Student: The target is 8-oxo-dGTP diphosphatase from unclassified Elusimicrobiota: MRQVALAIIRKKGKYLVEKYKDDISGIYFYKFMGGGIEEGETPQKALEREIREELKSEITSISEPQICEDEFTYLGIKREIKAFLMEAEFKNEDDYDFSQKLVYSPEGKFLSIAMWKSIEEIKAEGLQLYPRSVADKLK

The starting nanobody, numbered sequentially along its chain, is: QVQLVESGGGLVQSGDSLRLSCTASGRLSDFVYLGWYRQAPGKRRELVADIVLEEFINYADSVKGRFTISRDNTKDTVYLQMNSLKPEDTAVYYCNARGREPEDNYWGKGTQVTVSS

Structure prediction before any mutation:
């Protein structure tokens, strides 16, 4: 089971999320920002590294992790994850000042677009936010 | 290299309409992000409208209900229909297209829109 570190970062009633397109199914979905926990990393260190890589930003005020599991199909493959969700803030206030940012892998492949969305906006689009257990609990 | 060329700017009166066009020298369908930005003198460049991941359109609050972004992939062109223009809309308008590679970030040279009282 893959372990991931995910951030809950808020801006005026909205959450920082990534919009993905599954090129196999044609389905769009959202997830919280973050990525895989590497060997020897704490969840906190993994989250700091992922946010630096994806957004060129530093985070602070990182909460204790809340752990959940989820499963979903992406690119035709059923996936199971153990997620460590942590509330966090950008250290630099200017890092909140964007509408969209394109997210690339370390190898330079396009992955997603980061943006600010409320739960209502995501629902109005008819799209799922992952992990589902956390998304269902938010307001 | 992709070149973006904006056209359709000009001098108009408050309440008038204009339609901007941005034509790409490559295939517009290859981009994951298409946007119109504007910059007034002495101000920062700001987002006006964009198309995210082919079909998800966003507008700045200041233009909602007045401006419409669209595209025609057969002409490799992005449009910005600007209705009910105000003096505050006076700016140079820039087209932006971003592709699947990090270096695929292209900007046009801009087209001037001037709205008189």
């Amino acid at each position: 089971m893959r372990q991931v570190a995910l951030a809950i970062i808020r801006k005026k009633g909205k959450y920082l999320v990534e919009k993905y397109k599954d090129d196999i199914s044609g389905i769009y979905f959202y997830k919280f920002m973050g990525g895989g926990i590497e060997e020897g990393e704490t969840p906190q260190k993994a989250l700091e590294r992922e946010i630096r890589e994806e957004l060129k930003s530093e985070i602070t005020s990182i909460s204790e992790p809340q752990i959940c599991e989820d499963e979903f199909t992406y690119l035709g493959i059923k996936r199971e994850i153990k997620a460590f969700l942590m509330e966090a803030e950008f250290k630099n206030e200017d890092d909140y000042d964007f509408s969209q940012k394109l997210v690339y892998s370390p190898e330079g492949k396009f992955l997603s677009i980061a943006m600010w969305k409320s739960i209502e906006e995501i629902k109005a689009e008819g799209l799922q936010l992952y992990p589902r257990s956390v998304a269902d609990k938010l307001k | 290299q992709v070149q973006l060329v904006e056209s359709g700017g000009g001098l108009v009166q408050s309440g008038d309409s204009l339609r901007l066009s941005c034509t790409a020298s490559g295939r517009l369908s290859d981009f994951v992000y298409l946007g119109w930005y504007r910059q007034a003198p002495g101000k920062r460049r700001e987002l006006v409208a964009d198309i995210v991941l082919e079909e998800f359109i966003n507008y700045a609050d200041s233009v909602k209900g007045r401006f419409t972004i669209s595209r025609d992939n057969t002409k490799d062109t992005v449009y910005l229909q600007m209705n009910s223009l105000k003096p505050e809309d006076t700016a140079v308008y820039y087209c932006n297209a971003r592709g699947r590679e990090p270096e695929d970030n292209y900007w046009g040279k801009g087209t001037q829109v001037t709205v008189s009282s």

All structures here are computer models, and effects on binding are predicted from them, not measured.

What happens with glycine in place of the binder's Pro102, a CDR3 residue resting against the target's Tyr104 and Gly108?

Tutor: Predicted binding is weaker, so the starting design remains the template for further mutations. Glycine makes a backbone hydrogen bond with target Gly108 but loses the packing, and CDR2 loses contacts too. Added loop flexibility may be costly.

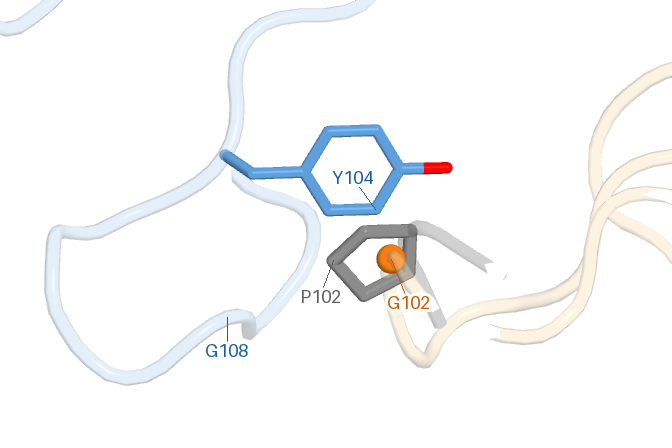
Glycine (orange) in place of Pro102 (gray), with target Tyr104 and Gly108 (blue). Here and below, any dashes link polar atoms that lie close in one sampled model; the discussion ignores those that don't recur across predictions.

Student: What about proline in place of Glu101, which only grazes the target's Tyr104 and Gly108?

Tutor: Predicted affinity decreases sharply, and no reliable binding pose emerges. With so little contact to lose, the likelier problem is that proline restricts the loop's backbone.

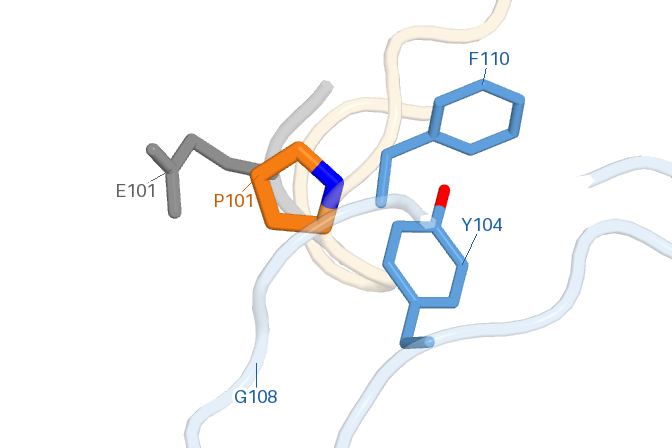
Proline in place of Glu101, overlaid on the template's pose, with target Tyr104, Gly108 and Phe110.

Student: Next come methionine in place of Leu53, tyrosine in place of Phe56, leucine in place of Arg98 and aspartate in place of Arg100.

Tutor: In CDR2, Leu53 nestles among the target's Lys19, Tyr28, Phe110 and Ile113, while Phe56 meets its Lys19, Tyr28, Glu125 and Leu127. The CDR3 arginines touch target Leu102 and Phe110, respectively. This design ranks far worse and has no dependable pose. Both loops change, so no single mutation can be blamed.

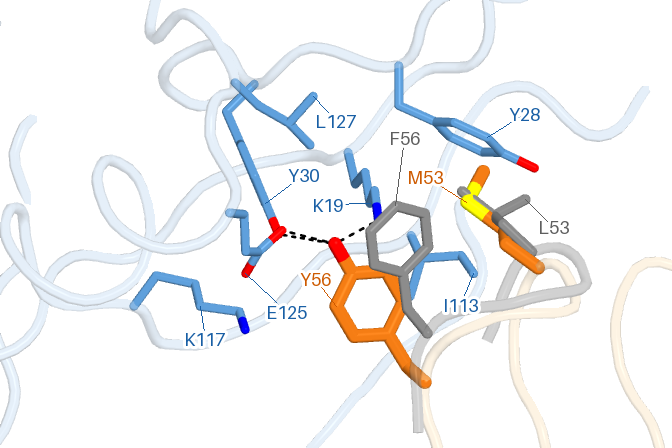
Methionine in place of Leu53 and tyrosine in place of Phe56, near target Lys19, Tyr28, Ile113 and Leu127.

Student: And aspartate in place of both Glu54 and Glu55, leucine in place of Glu101 and glycine in place of Pro102?

Tutor: In CDR2, Glu54 forms a salt bridge with target Lys21, and Glu55 leans on target Tyr28; the other two sit by target Tyr104 and Gly108. The combination is predicted to diminish binding greatly, leaving the pose uncertain. The shorter aspartates may not reach their partners, and this glycine is already unfavorable alone.

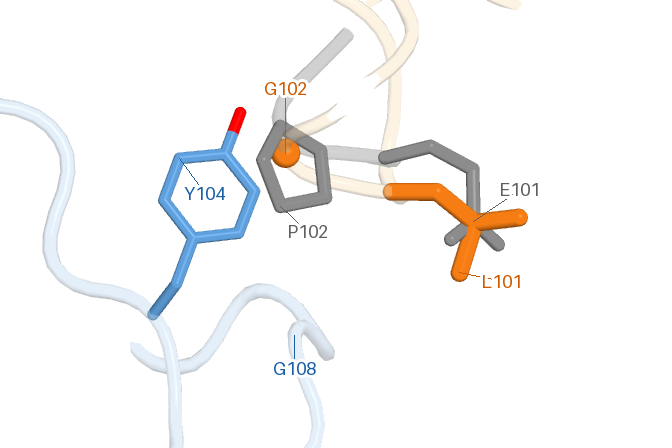
Glycine in place of Pro102 and leucine in place of Glu101, with target Tyr104 and Gly108.

Student: How does arginine fare in place of Glu101, at the fringe of the target's Tyr104 and Gly108?

Tutor: Predicted affinity increases, and this design becomes the template. Arginine brushes the same residues just as lightly, so the contacts do not explain the gain.

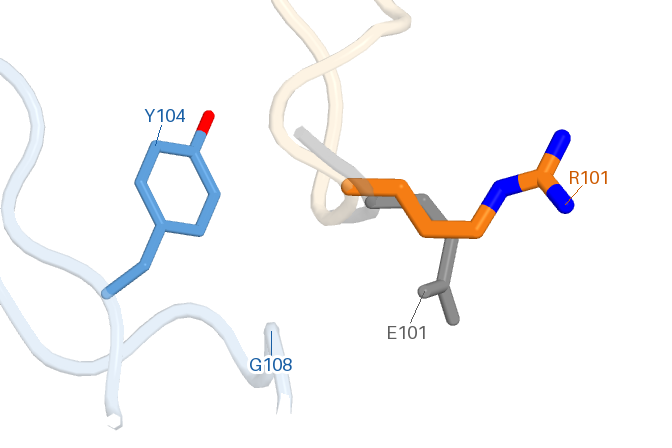
Arginine in place of Glu101, with target Tyr104 and Gly108.

Student: What about tryptophan in place of Asn58, a CDR2 residue hydrogen-bonded to target Lys117?

Tutor: That is expected to be a much weaker binder, with no trustworthy pose. The large ring probably sacrifices the hydrogen bond and is hard to accommodate.

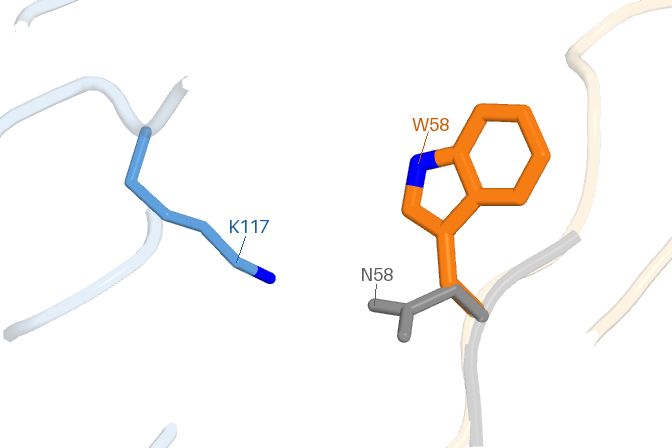
Tryptophan in place of Asn58, overlaid on the template's pose, with target Lys117.

Student: Consider arginine in place of Val32, tyrosine in place of Asp50, and tryptophan in place of both Leu53 and Arg100.

Tutor: CDR1's Val32, along with Leu53 and Arg100, presses against target Phe110, with which Arg100 also shares a backbone hydrogen bond. Asp50 skims target Gln100. The design ranks far worse and cannot be placed reliably. Four larger side chains may overcrowd the interface.

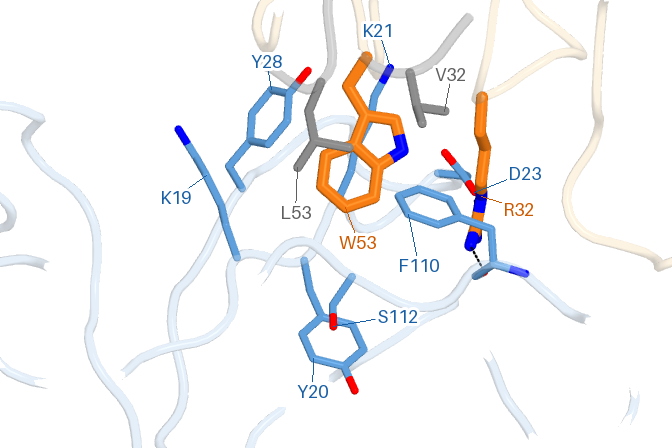
Tryptophan in place of Leu53 and arginine in place of Val32, near target Lys19, Tyr28 and Phe110.

Student: And valine in place of Glu55, tyrosine in place of Phe56, glutamine in place of Arg98 and leucine in place of Pro102?

Tutor: On the target, the first two share Tyr28, the third touches Leu102, and the fourth Tyr104 and Gly108. Predicted binding is weaker. The tyrosine hydrogen-bonds to target Lys19 and Gln100, and leucine keeps proline's packing, but glutamine hardly reaches Leu102. Positions 55 and 56 leave target Tyr28, and binder Leu53 loses its backbone bond to it. Those losses plausibly outweigh the new bonds.

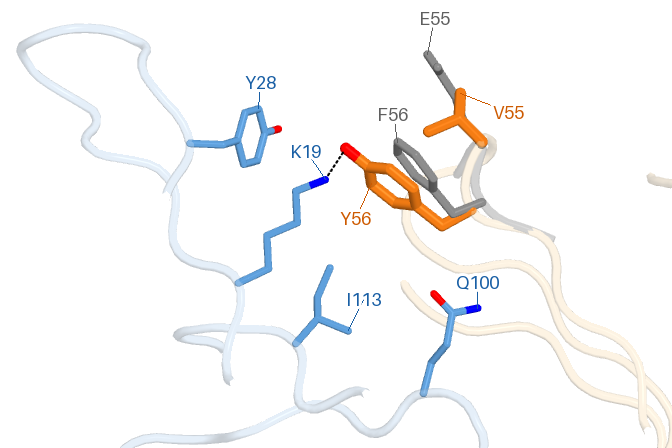
Tyrosine in place of Phe56 and valine in place of Glu55, with the template overlaid on the new pose, near target Lys19, Tyr28 and Gln100.

Student: What if aspartate stands in place of each of Glu54, Glu55, Arg100 and Asn105?

Tutor: The first three engage the target's Lys21, Tyr28 and Phe110, respectively; Asn105 has no lasting partner. Predicted affinity decreases steeply, and the pose is unresolved. Shorter side chains may lose contacts, and an acid at position 100 could repel the target's nearby Asp23.

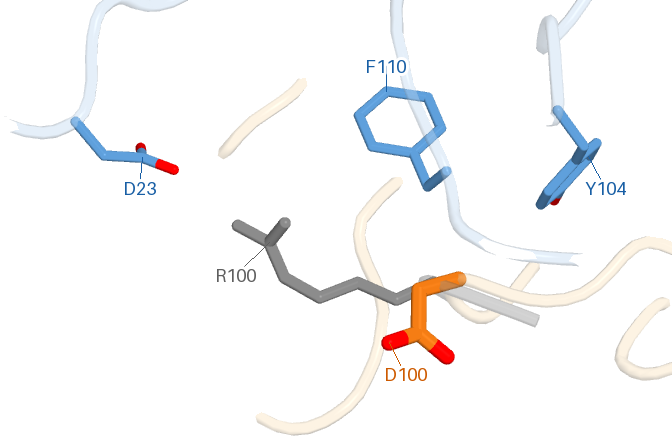
Aspartate in place of Arg100, with target Asp23, Tyr104 and Phe110.

Student: How about leucine in place of CDR1's Tyr33, which lies against target Gln100 and Leu102 and hydrogen-bonds to the former?

Tutor: It is predicted to diminish binding greatly, with no convincing pose. Leucine offers neither a flat ring nor a hydroxyl, and either might matter here.

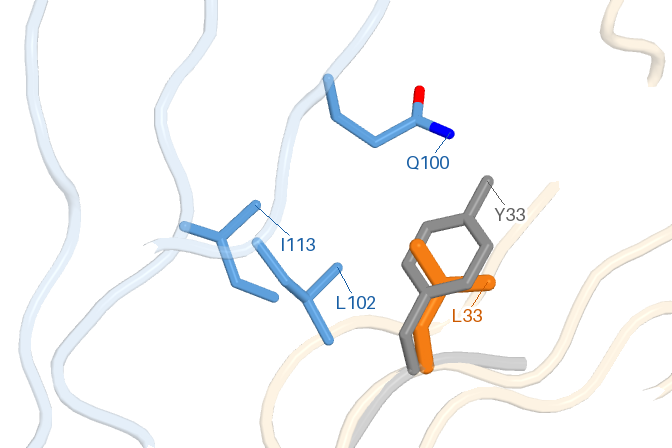
Leucine in place of Tyr33, overlaid on the template's pose, with target Gln100, Leu102 and Ile113.

Student: And serine in place of Gly99, whose backbone hydrogen-bonds to target Tyr104?

Tutor: The design ranks far worse and finds no settled pose. CDR3 may need a backbone shape here that glycine adopts most easily.

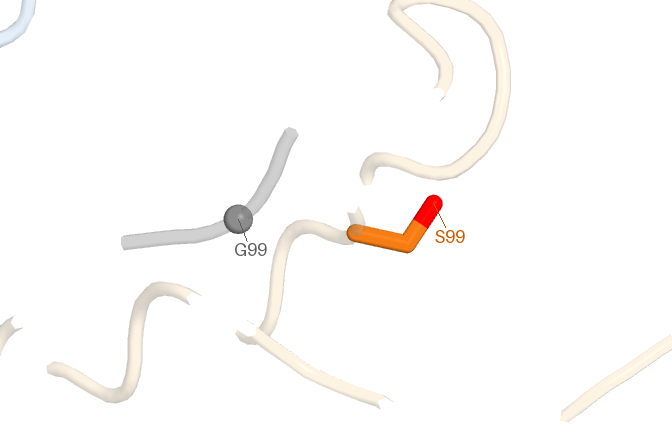
Serine in place of the binder's Gly99.

Student: What does arginine do in place of Pro102, against the target's Tyr104 and Gly108?

Tutor: It is predicted to boost binding, and joins Arg101 in the template. It keeps the packing and adds hydrogen bonds to the backbones of target Ser105 and Gly108. Glycine also makes the Gly108 bond, so the packing and the reach to Ser105 probably distinguish arginine.

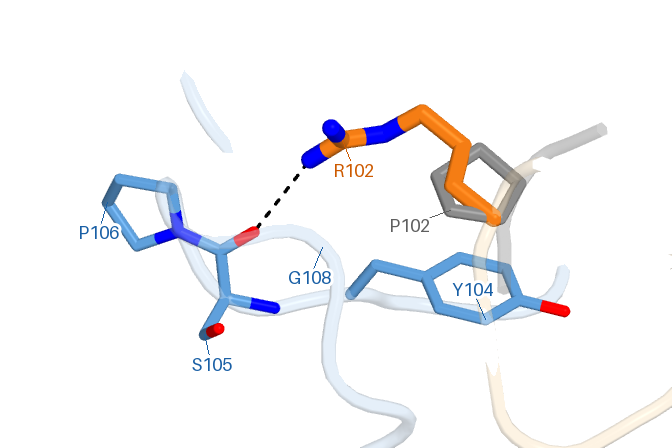
Arginine in place of Pro102, with target Tyr104, Ser105 and Gly108.

Student: What about tryptophan in place of Gly99, the backbone partner of target Tyr104?

Tutor: Predicted binding is far weaker, with no credible pose. Since small serine also fares badly, this position may tolerate no side chain.

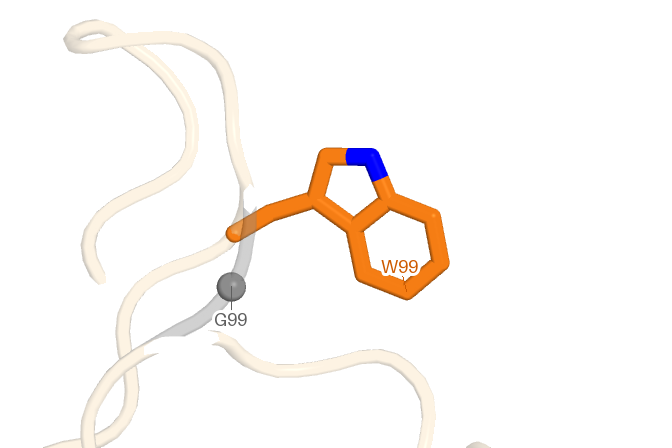
Tryptophan in place of the binder's Gly99.

Student: Now take methionine in place of Val32, tyrosine in place of Leu53, tryptophan in place of Arg98 and phenylalanine in place of Arg102.

Tutor: On the target, the first two flank Phe110, the third meets Leu102, and the fourth bonds to Ser105 and Gly108. This is expected to be a much weaker binder, and its placement is unclear. Added bulk may fit poorly, and phenylalanine cannot make arginine's side-chain hydrogen bond.

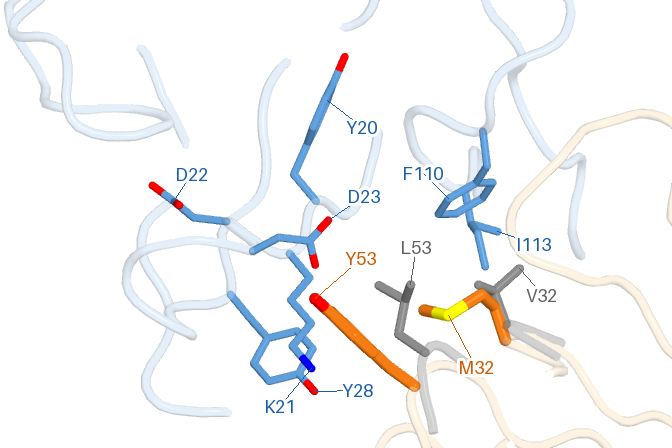
Tyrosine in place of Leu53 and methionine in place of Val32, overlaid on the template's pose, near target Tyr28, Phe110 and Ile113.

Student: And proline in place of Leu53, isoleucine in place of Asn58, glycine in place of Arg98 and aspartate in place of Arg102?

Tutor: Leu53's backbone bonds to target Tyr28, Asn58 now only grazes target Gln100 and Lys117, and the arginines cover target Leu102 and Tyr104. Predicted affinity decreases sharply, without a reliable pose. Proline could distort CDR2 while glycine removes packing, but the effects cannot be separated.

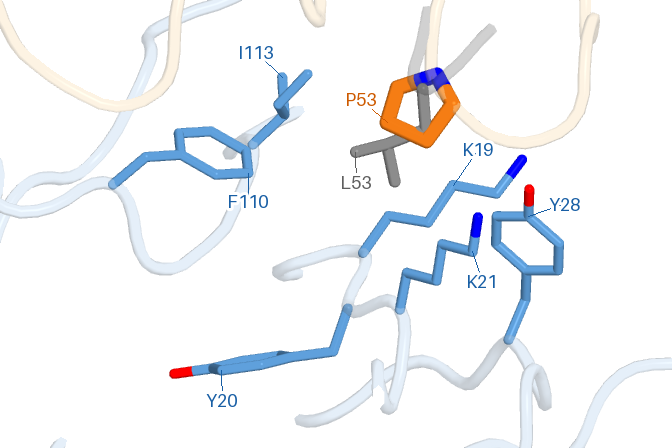
Proline in place of Leu53, overlaid on the template's pose, near target Lys19, Tyr28, Phe110 and Ile113.

Student: What of glycine in place of both Leu53 and Glu54, leucine in place of Phe56 and aspartate in place of Arg102?

Tutor: The CDR2 trio holds the target around Lys19, Lys21 and Tyr28, and Arg102 reaches its Ser105. The design ranks far worse. The pose shifts, with leucine moving onto target Met115. The Lys21 salt bridge, the Ser105 bond and most packing at position 53 disappear, which together likely explains the drop.

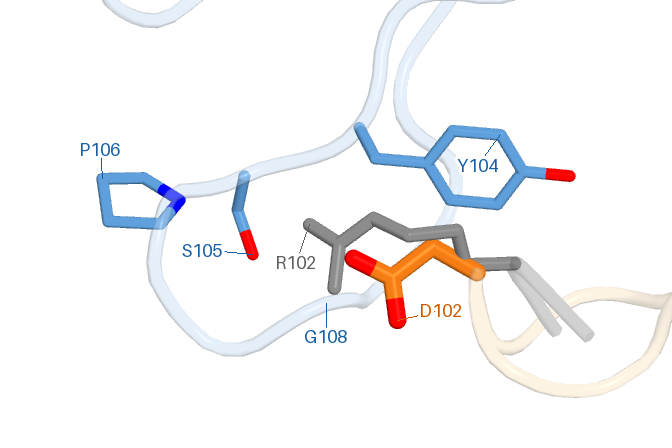
Aspartate in place of Arg102, with target Tyr104, Ser105 and Gly108.

Student: And lysine in place of Arg102, which contacts the target's Tyr104, Ser105 and Gly108?

Tutor: Predicted binding is weaker. Lysine retains the packing and the Gly108 bond, but misses Ser105 and brings its charge near the target's Lys56. Binder Leu53 also loses target Lys19 and Tyr28. Positive charge alone apparently does not account for arginine's benefit.

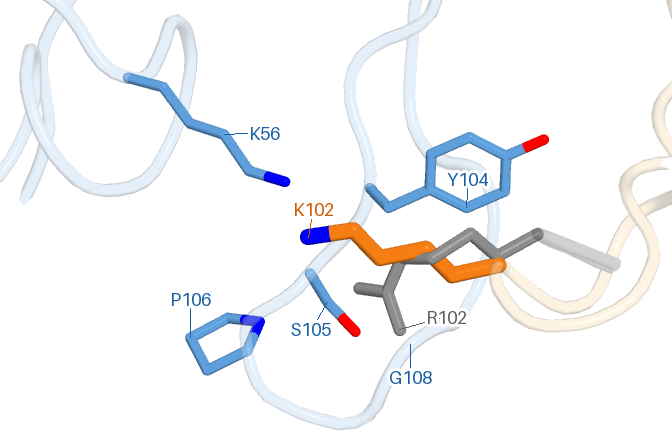
Lysine in place of Arg102, with target Lys56, Tyr104, Ser105 and Gly108.

Student: How about tyrosine in place of Val52, glycine in place of Phe56, leucine in place of Asn58 and glutamate in place of Arg102?

Tutor: Val52 touches target Ile113; Phe56 meets target Lys19, Tyr28, Glu125 and Leu127; Asn58 skims target Gln100 and Lys117; and Arg102 bonds to target Ser105 and Gly108. Predicted affinity increases, making this the template. Tyrosine spans the target's Gln100, Ile113 and Met115, and leucine also settles against Gln100. Glycine makes no lasting contact, while glutamate keeps target Tyr104 and Gly108 but loses Ser105. Broader CDR2 packing may outweigh these losses, and glutamate may suit the target's nearby Lys56, but no mutation can be credited individually.

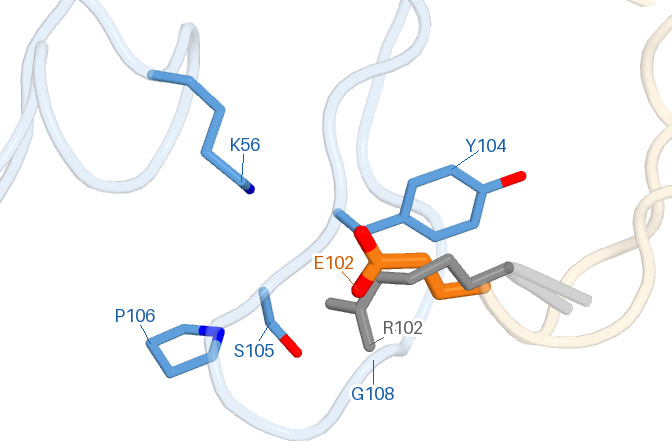
Glutamate in place of Arg102, with target Lys56, Tyr104, Ser105 and Gly108.

Student: Which design is best overall?

Tutor: This one, carrying Tyr52, Gly56, Leu58, Arg101 and Glu102. It ranks far better than the start, with a confidently predicted interface: QVQLVESGGGLVQSGDSLRLSCTASGRLSDFVYLGWYRQAPGKRRELVADIYLEEGILYADSVKGRFTISRDNTKDTVYLQMNSLKPEDTAVYYCNARGRREEDNYWGKGTQVTVSS

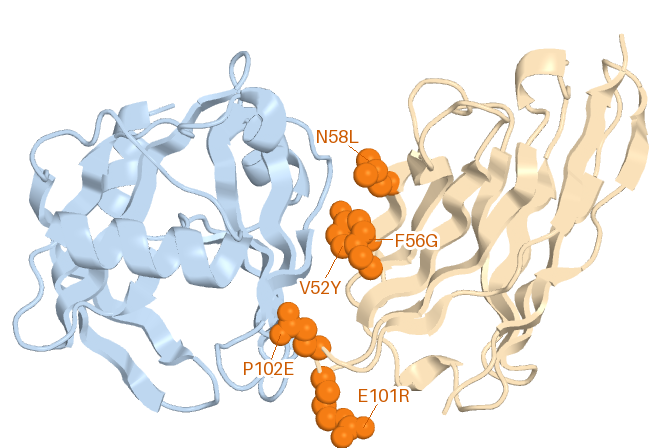
The final complex, with the target pale blue, the binder pale orange and side chains that differ from the start as orange spheres.

Student: So what does this target want from a binder?

Tutor: The predictions favor hydrophobic and aromatic packing: binder Val32 and Leu53 around target Phe110, binder Tyr33 and the long stem of Arg98 on target Leu102, and binder Tyr52 and Leu58 near target Gln100. They also favor keeping the binder's long charged residues, with Glu54 pairing with target Lys21, Glu55 lying on target Tyr28, and Arg100 pairing with target Asp23. Most of these preferences come from combined mutations, so they are tentative.

Single mutations more directly support tyrosine at binder position 33, glycine at 99 and arginine at 101. Position 102 seems to want packing on target Tyr104 plus a backbone bond to target Gly108, though lysine shows these do not guarantee a better rank. The binder's Phe56 ring appears dispensable, at least alongside the accompanying mutations.

The predictions disfavor proline at 101, glycine at 102, tryptophan at 58 and, as far as combinations can tell, replacing Leu53 or shortening Glu54 and Glu55.